The starting design was an antibody Fv modelled against ribosome-binding factor A, lying across helices and strands of the target. Every structure and binding outcome described here was computed, not measured.

Target sequence: MRRVDEAVREVLGDAVAKDLKDPRVGFVTVTEVRTSPDLRHARVYISVFGTDQERADTLAGLSSAHGILQARVARELRLKRTPTLEFALDDTAQRAARLEALIEEVTEDGA

Starting design: VH: QVQLVQSGAEVKKPGASVKVSCKAFGYTFTYHMLHWVRQAPGQGLEWVGWIMPEYGVTNYAQKFQGRVTMTRDTSISTAYMELSRLRSDDTAVYYCARQLFDPYALDIWGQGTMVTVSS VL: DIQMTQSPSSVSASVGDRVTIACRASESIDDLLNWYQQRPGKAPQLLIYAADDLHSGVPSRFSGSGSGTDFTLTINSLQPEDFATYYCQQDFSEDYTFGGGTKLEIK

The predicted pose of the binder on its target:
């Protein structure tokens, strides 16, 4: 794992725990960060404990808070330009949540 | 070429619902958040909400909570916005707009869909 | 939510002039500010993102500056096609608030 990825993960883990007051953000862990080589983009994997609705709410809350989180990363790592943050569910939880969302969408839409 | 093509103009009565579509061309639909922004005649731009096409996750402006629903069909690269319990002050052009992958700016806009609410 | 105040609400200028449009945020948004141009009857088009980065294909006569709460858009050597309404937008908070717009008219 690259040193930048781990540094961003540590900053975001702390920021999510301390800086966000959005009630949509549930029990979340930042499990992995993958930054682009030019440091302009970071994909942030999260694991969310709870229901599918709590996972969706957490993803929405974190994505809506990207400005606060990007500012924190830029400050802590002394970057000239912060990575743009893209939140995604962890591989196992992400696959399960995505599959469940697709099934619910089809059923509710009367597909 | 990258573009967003929206459904045609709608005329509705107060209390009805409207569903506007936005079809994406020339890029991977699931890689970009899609925003909806409206503009009343002679007025400025007003953000309505966004959807993450990959997950179907949405976020709505507080003003529209409970009246707007944003959905998508990834198999046809199309997003939808449905606004219910229409009022005359919902008369506006409704735009869909693609969020840049890096940064969070809206780089591609649909042509707009005029929704007129009148009795 | 973060309120965005643009000034002036309209400006008249001649071709070749330098025009400056201001945008103020009610709280710090760092450099997370975008500028859009909307010509009459058209959809908005992105001009500038991250306060000072020109979007692809935007003429170099456009420039942006600022951080925190105070931002400006400058058009050097105004051209006839620049006759439009200009909007700032913050993308720092979830409301993604737009300014009220500045209409640029040619004398």
């Amino acid at each position: 794992m690259r040193r930048v990825d781990e540094a961003v993960r540590e900053v975001l883990g702390d920021a999510v725990a301390k800086d966000l007051k959005d009630p949509r953000v549930g029990f979340v862990t930042v499990t992995e960060v993958r930054t682009s080589p030019d440091l302009r983009h970071a994909r942030v994997y999260i694991s969310v404990f709870g229901t599918d609705q709590e996972r969706a709410d957490t993803l929405a809350g974190l994505s809506s808070a990207h400005g606060i989180l990007q500012a924190r990363v830029a400050r802590e790592l002394r970057l000239k330009r912060t990575p743009t943050l893209e939140f995604a569910l962890d591989d196992t939880a992400q696959r399960a949540a995505r599959l469940e969302a697709l099934i619910e969408e089809v059923t509710e839409d009367g597909a | 070429q990258v573009q967003l093509v929206q459904s045609g103009a709608e005329v509705k009565k107060p209390g009805a619902s409207v569903k506007v579509s936005c079809k994406a061309f020339g890029y991977t639909f699931t890689y970009h958040m899609l925003h909806w922004v409206r503009q009343a005649p002679g007025q400025g731009l007003e953000w309505v909400g966004w959807i993450m096409p990959e997950y179907g996750v949405t976020n709505y402006a507080q003003k529209f909570q409970g009246r707007v629903t944003m959905t998508r069909d990834t198999s046809i690269s199309t997003a939808y916005m449905e606004l219910s319990r229409l009022r005359s002050d919902d008369t506006a052009v409704y735009y869909c707009a693609r969020q840049l992958f890096d940064p969070y700016a809206l780089d591609i806009w649909g042509q707009g869909t005029m929704v007129t609410v009148s009795s | 939510d973060i309120q965005m105040t643009q000034s002036p609400s309209s400006v008249s200028a001649s071709v070749g002039d330098r025009v400056t449009i201001a945008c103020r945020a009610s709280e710090s948004i760092d450099d997370l500010l975008n500028w859009y141009q909307q010509r009459p009857g058209k959809a908005p088009q992105l001009l500038i993102y991250a306060a000072d980065d020109l979007h692809s294909g935007v003429p170099s006569r456009f420039s942006g500056s600022g951080s925190g709460t105070d931002f400006t858009l400058t058009i050097n050597s105004l051209q006839p096609e620049d006759f439009a309404t200009y909007y700032c937008q913050q993308d720092f908070s979830e409301d993604y608030t737009f300014g009220g717009g500045t209409k640029l008219e040619i004398k």

Residues are numbered sequentially along each chain, and those labelled heavy or light belong to the antibody. In CDR-H2, heavy Trp50, Met52, Tyr55 and Val57 covered a largely nonpolar patch formed by target Ala56, Leu59, Ala60, Ser63 and Leu89. CDR-H3 lay along the target strand from Thr84 to Glu86 and met CDR-L3 around target His66. Heavy Glu54, light Asp53 and light Glu94 formed salt bridges with target arginines. Each variant was built from, and compared with, the best design so far, called the parent sequence.

Heavy p.Phe101Val with heavy p.Tyr104Lys, both in CDR-H3, scored about level with the parent sequence and was not kept. Heavy Phe101 had rested against target Glu86, whereas valine met target His41. Lysine preserved the tyrosine's packing against target His66 and Thr84 and its hydrogen bond to the Leu85 backbone, suggesting that a long chain with a polar tip could stand in for the ring.

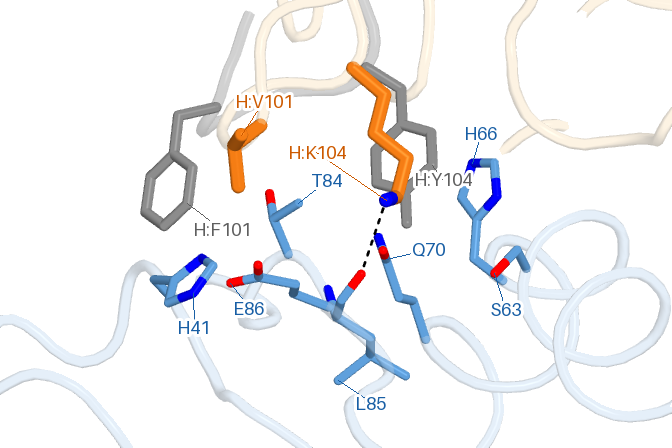
Heavy p.Phe101Val and p.Tyr104Lys near target His41, His66, Thr84, Leu85 and Glu86, with old side chains gray, new ones orange and target residues blue. The close-ups each come from a single predicted structure, whose polar contacts are dashed; the discussion ignores those that don't recur across predictions.

Heavy p.Met52Lys with light p.Asp53Thr was computed to be strongly unfavorable. Heavy Met52 had packed against target Leu59, and light Asp53 in CDR-L2 had paired with target Arg81. The variant could not be placed reliably on the target. Burying a charge beside leucine is a plausible cause, although this pair alone could not separate the edits.

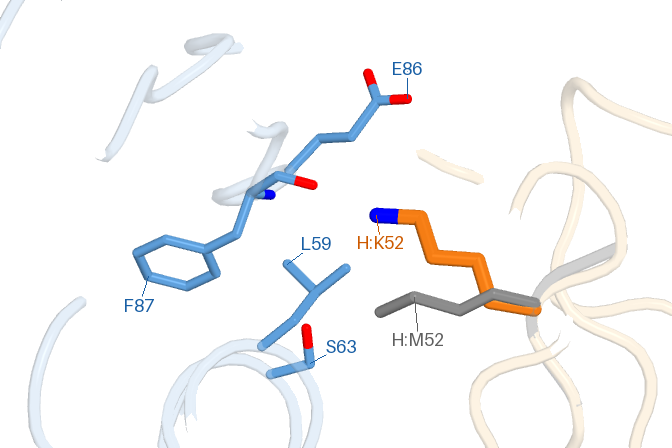
Heavy p.Met52Lys, overlaid on the parent pose, near target Leu59, Ser63 and Phe87.

Heavy p.Tyr55Val with light p.Ala50Val underperformed in silico. The tyrosine had spanned target Leu59 and Leu89, while its shorter replacement only grazed Leu59. In CDR-L2, light Val50 turned a marginal contact with target Arg81 into firmer packing. The lost leucine coverage probably outweighed that gain.

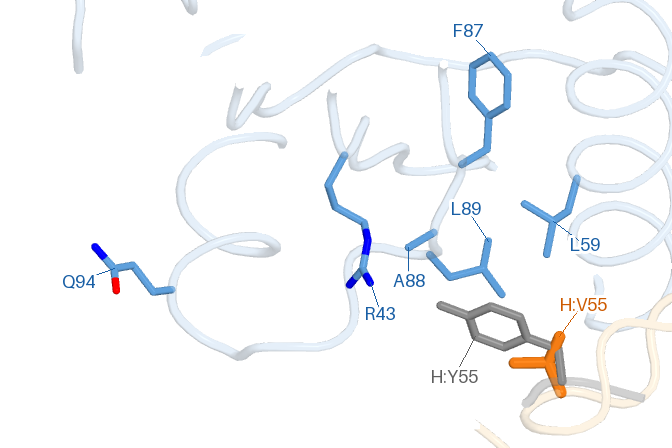
Heavy p.Tyr55Val beside target Leu59, Ala88 and Leu89.

Heavy p.Phe101Gly left predicted affinity essentially unchanged and was set aside. Without the ring, little contact with target Glu86 remained. Heavy Asp102 now sat near that like-charged glutamate, while light Asp31 gained hydrogen bonds to target Thr82. Either the ring contributed little or these shifts made up for it.

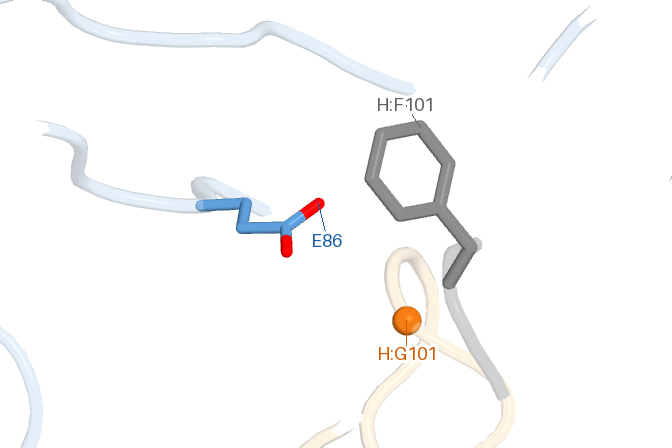
Heavy p.Phe101Gly beside target Glu86, with the parent binder overlaid on the variant's pose.

Light p.Glu94Ser, in CDR-L3, was computed to be neutral, so the parent sequence stood. The glutamate had formed a salt bridge with target Arg24 but also lay close to target Asp22, so removing it may have cancelled an attraction and a repulsion together. Serine still packed against target Ser64, and heavy Tyr104 gained packing with target Leu85.

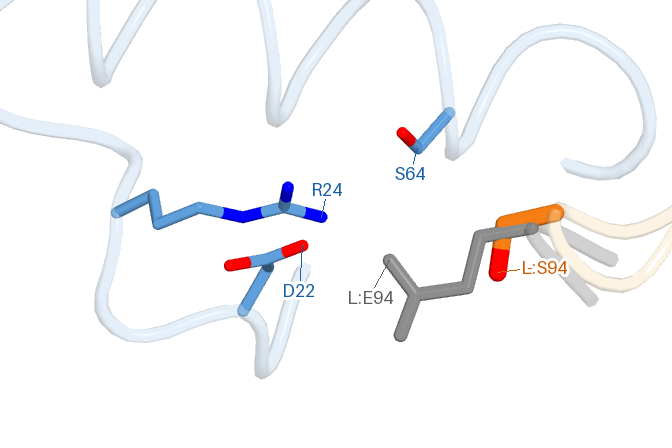
Light p.Glu94Ser among target Asp22, Arg24 and Ser64.

Heavy p.Tyr55Lys with light p.Asp91Tyr was predicted to diminish binding sharply. One edit put a charge where the ring had covered target Leu59 and Leu89. The other added bulk in CDR-L3, where light Asp91 had made a backbone hydrogen bond with target His66. No dependable complex emerged, and either edit could have been responsible.

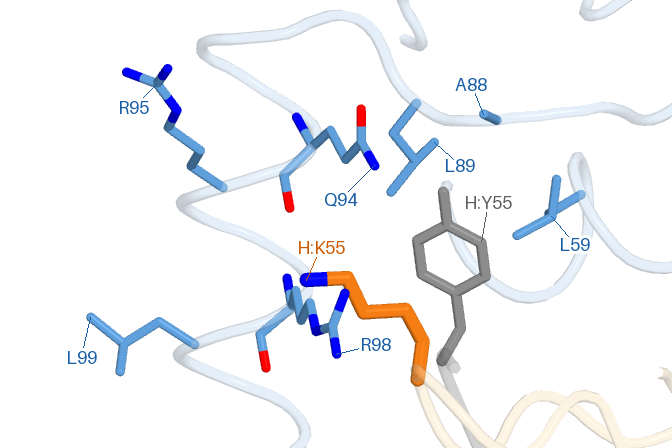
Heavy p.Tyr55Lys, overlaid on the parent pose, near target Leu59, Leu89 and Arg98.

Heavy p.Tyr55Phe scored far below the parent sequence. Phenylalanine retains the ring that had lain against target Leu59 and Leu89, yet the binding orientation became uncertain. This pointed to a role for the tyrosine hydroxyl, which those packing contacts did not explain.

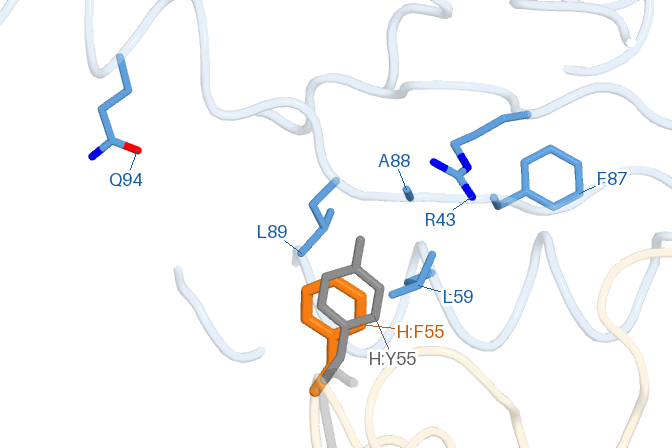
Heavy p.Tyr55Phe beside target Arg43, Leu59 and Leu89.

Heavy p.Tyr104His with light p.Asp53Thr matched the parent sequence in silico and was not adopted. Histidine kept the packing with target His66 and the bond to the Leu85 backbone, trading Thr84 packing for a hydrogen bond to His66. Light Thr53 exchanged the salt bridge with target Arg81 for a hydrogen bond to target Arg40. Its tolerance here cast suspicion on heavy p.Met52Lys in the earlier pairing.

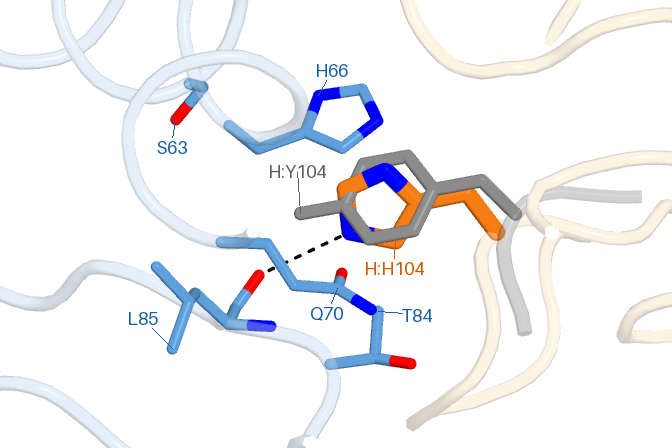
Heavy p.Tyr104His near target His66, Thr84 and Leu85.

For heavy p.Tyr104Ser with light p.Phe92His, predicted affinity was much lower. Serine is probably too short to span target His66, Thr84 and Leu85 as tyrosine had, and histidine is more polar than the CDR-L3 phenylalanine that had covered target Gly67 and Ile68. The model gave no trustworthy placement, and the two effects remained entangled.

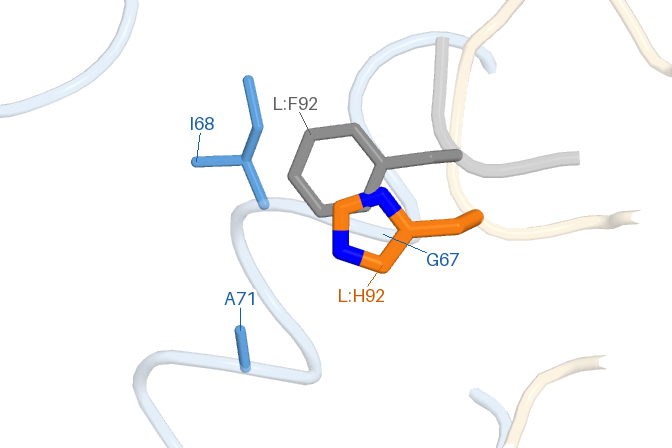
Light p.Phe92His beside target Gly67, Ile68 and Ala71.

Heavy p.Tyr104Arg with light p.Asp30Lys underperformed badly in silico, yielding no settled complex. Heavy Tyr104 had linked target His66 to the neighbouring strand, while light Asp30 in CDR-L1 had only brushed target Ala71. Because lysine had been tolerated at heavy 104, positive charge there seems an insufficient explanation. Arginine's broader tip, or the combined charge shift near an arginine-rich surface, may have mattered.

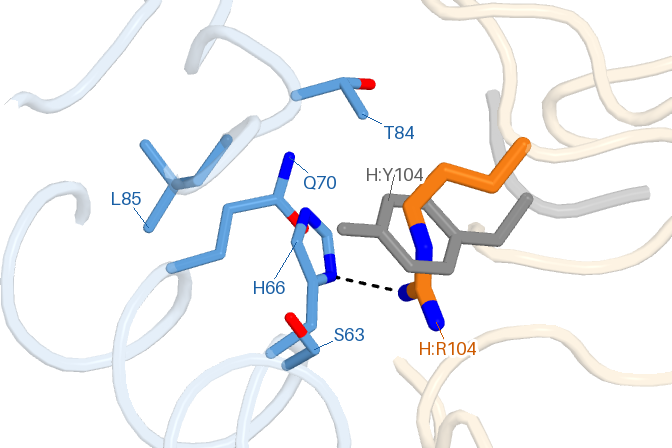
Heavy p.Tyr104Arg near target His66, Gln70, Thr84 and Leu85.

Light p.Ser93Gly was predicted to boost binding, and this variant became the parent sequence. The serine had made no consistent contact, and glycine only lightly touched target Ser64 and His66. Such faint contacts hardly explain the gain. Glycine allows backbone angles that other residues resist, which may have helped CDR-L3 settle against the helix.

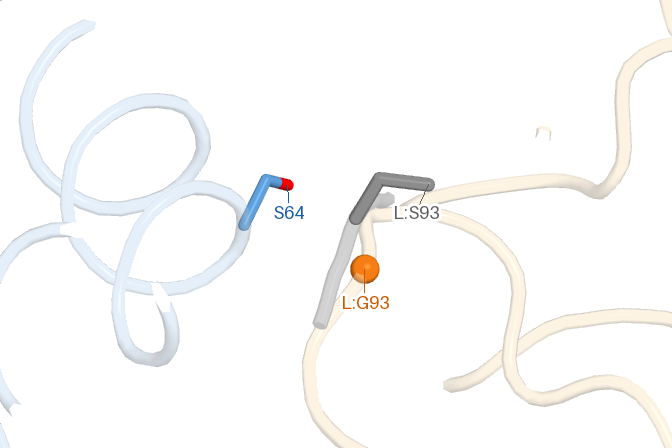
Light p.Ser93Gly beside target Ser64.

Heavy p.Asp102Gly scored above that new parent sequence and was carried forward. The aspartate had by then been packing against target His41, whereas glycine skimmed target His41, Thr84 and Glu86. Heavy Tyr104 lost its packing with target Thr84, as did light Glu94 with target Ser64. The contacts therefore did not account for the result, though a freer CDR-H3 or less negative charge near target Glu86 might.

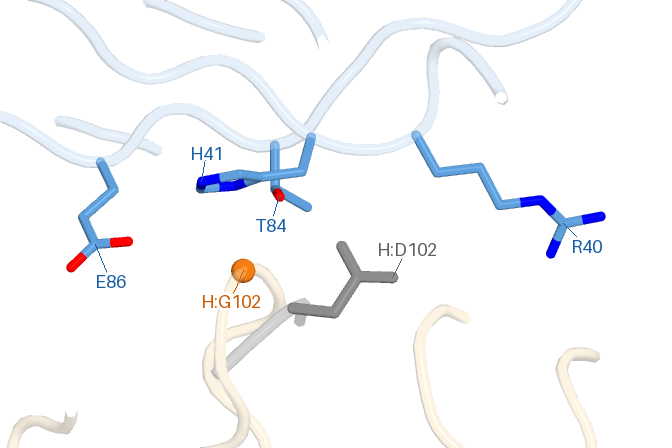
Heavy p.Asp102Gly near target His41, Thr84 and Glu86.

Heavy p.Gly102Asp with heavy p.Pro103Gly outperformed the parent sequence in silico and replaced it. The restored aspartate made a backbone hydrogen bond with target Thr84, which heavy 103 grazed both before and after. Heavy Tyr104 and light Glu94 regained their lost packing. This variant differed from the light p.Ser93Gly design only at heavy 103, so its advantage over that design belonged to the proline replacement. Removing the rigid ring probably let the loop fit the strand better.

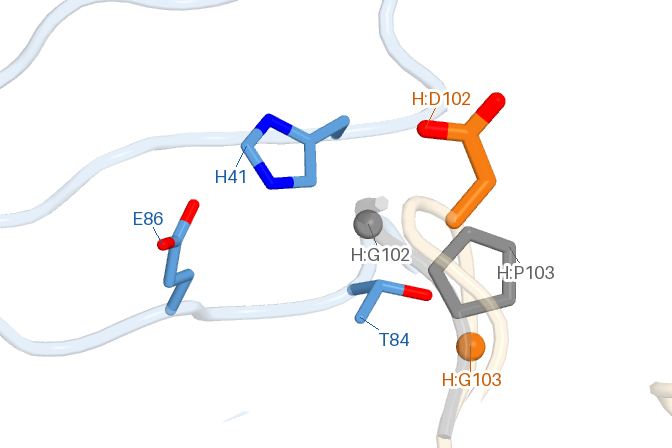
Heavy p.Gly102Asp and p.Pro103Gly near target His41, Thr84 and Glu86.

Heavy p.Tyr55Asp was computed to be highly unfavorable. In this parent sequence, the tyrosine both covered target Leu59 and Leu89 and hydrogen-bonded to the Leu89 backbone, offering a possible reason for the earlier phenylalanine result. A short, charged aspartate seems poorly suited to either job, and the variant had no reliable binding geometry.

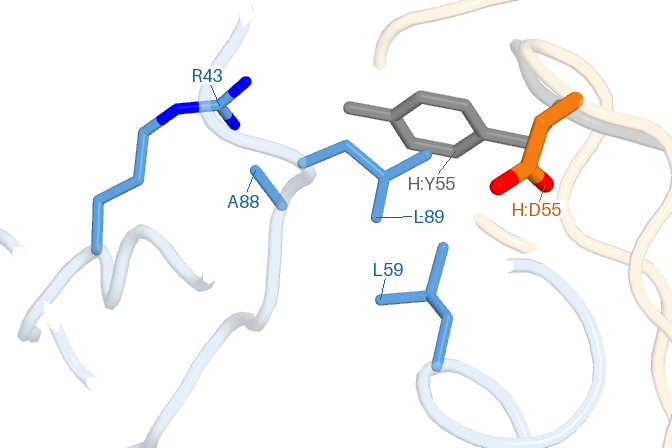
Heavy p.Tyr55Asp, overlaid on the parent pose, near target Arg43, Leu59 and Leu89.

With heavy p.Tyr55Leu, predicted affinity was far lower and the antibody's placement was unresolved. Leucine is chemically compatible with target Leu59 and Leu89, but lacks tyrosine's reach and a hydroxyl to offer the backbone. Hydrophobicity alone appeared insufficient, although the contacts did not show why the earlier valine-containing pair had suffered less.

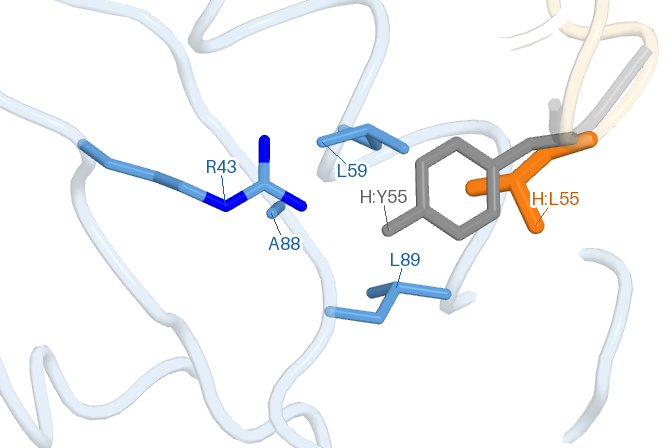
Heavy p.Tyr55Leu, overlaid on the parent pose, near target Leu59, Ala88 and Leu89.

Light p.Asp53Thr on its own scored about the same as the parent sequence and was not retained. Salt bridges to target Arg40 and Arg81 gave way to a hydrogen bond with Arg40. New packing joined heavy Val57 to target Leu59, heavy Asp102 to target His41 and light Leu32 to target Gln70, while light Tyr96 lost its packing with target His66. The salt bridges seemed dispensable, perhaps because these adjustments compensated.

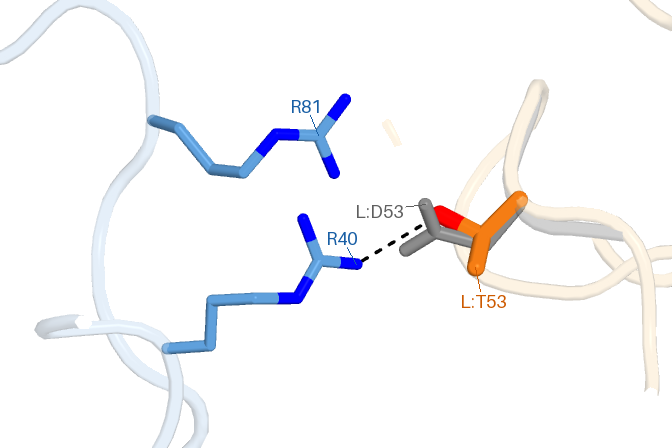
Light p.Asp53Thr near target Arg40 and Arg81, with the parent binder overlaid on the variant's pose.

Light p.Leu32Glu with light p.Phe92Thr was predicted to diminish binding greatly. In CDR-L1, glutamate kept leucine's glancing contacts with target His66, Gly67 and Gln70 but brought a charge to them. Light Thr92 had a backbone-to-backbone hydrogen bond with target Gly67 in place of aromatic packing over Gly67 and Ile68. Hydrogen bonds from heavy Asp102 to target Thr84 and from light Tyr96 to target His66 also disappeared. Losing the ring may have loosened the interface, but neither edit was tested alone.

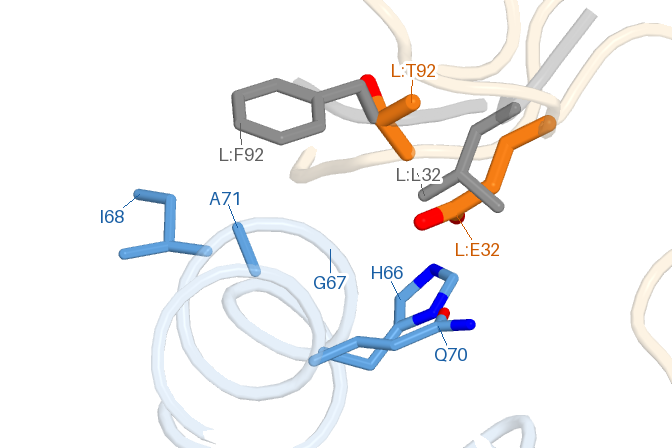
Light p.Leu32Glu and p.Phe92Thr near target His66, Gly67, Ile68 and Gln70.

The best design overall carried light p.Ser93Gly and heavy p.Pro103Gly. It scored far above the starting design, and its interface was predicted with confidence.

Final design: VH: QVQLVQSGAEVKKPGASVKVSCKAFGYTFTYHMLHWVRQAPGQGLEWVGWIMPEYGVTNYAQKFQGRVTMTRDTSISTAYMELSRLRSDDTAVYYCARQLFDGYALDIWGQGTMVTVSS VL: DIQMTQSPSSVSASVGDRVTIACRASESIDDLLNWYQQRPGKAPQLLIYAADDLHSGVPSRFSGSGSGTDFTLTINSLQPEDFATYYCQQDFGEDYTFGGGTKLEIK

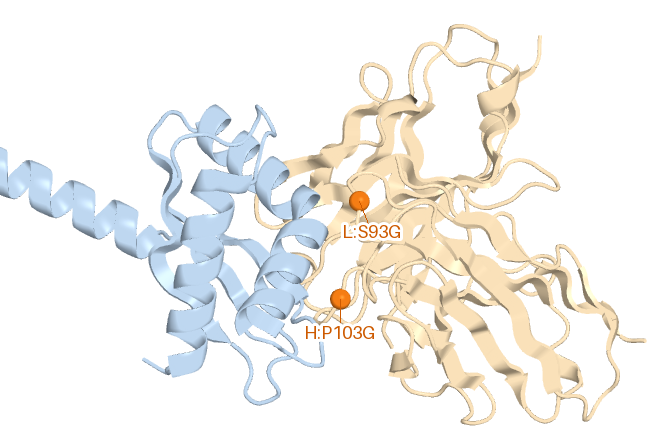
The whole final complex, with the target pale blue, the binder pale orange and the positions that differ from the start as orange spheres.

The predictions favored a binder that covered target Leu59 and Leu89 with heavy Tyr55, supplying both a ring and a hydroxyl, supported by nonpolar heavy Met52, Trp50 and Val57. At heavy 104 they favored a side chain able to pack against target His66 and bond to the Leu85 backbone, as tyrosine, histidine and lysine all did. A hydrophobic ring at light 92 appeared to suit target Gly67 and Ile68, though that evidence came from paired edits. Next to these last two anchors, glycine was preferred at heavy 103 and light 93, probably for its backbone freedom.

Heavy 101, light 53 and light 94 accepted smaller residues with little predicted cost. The changes to avoid were replacing heavy Tyr55 and, less certainly, putting a charge against target Leu59, adding several positive charges at once, or giving up the ring of light Phe92.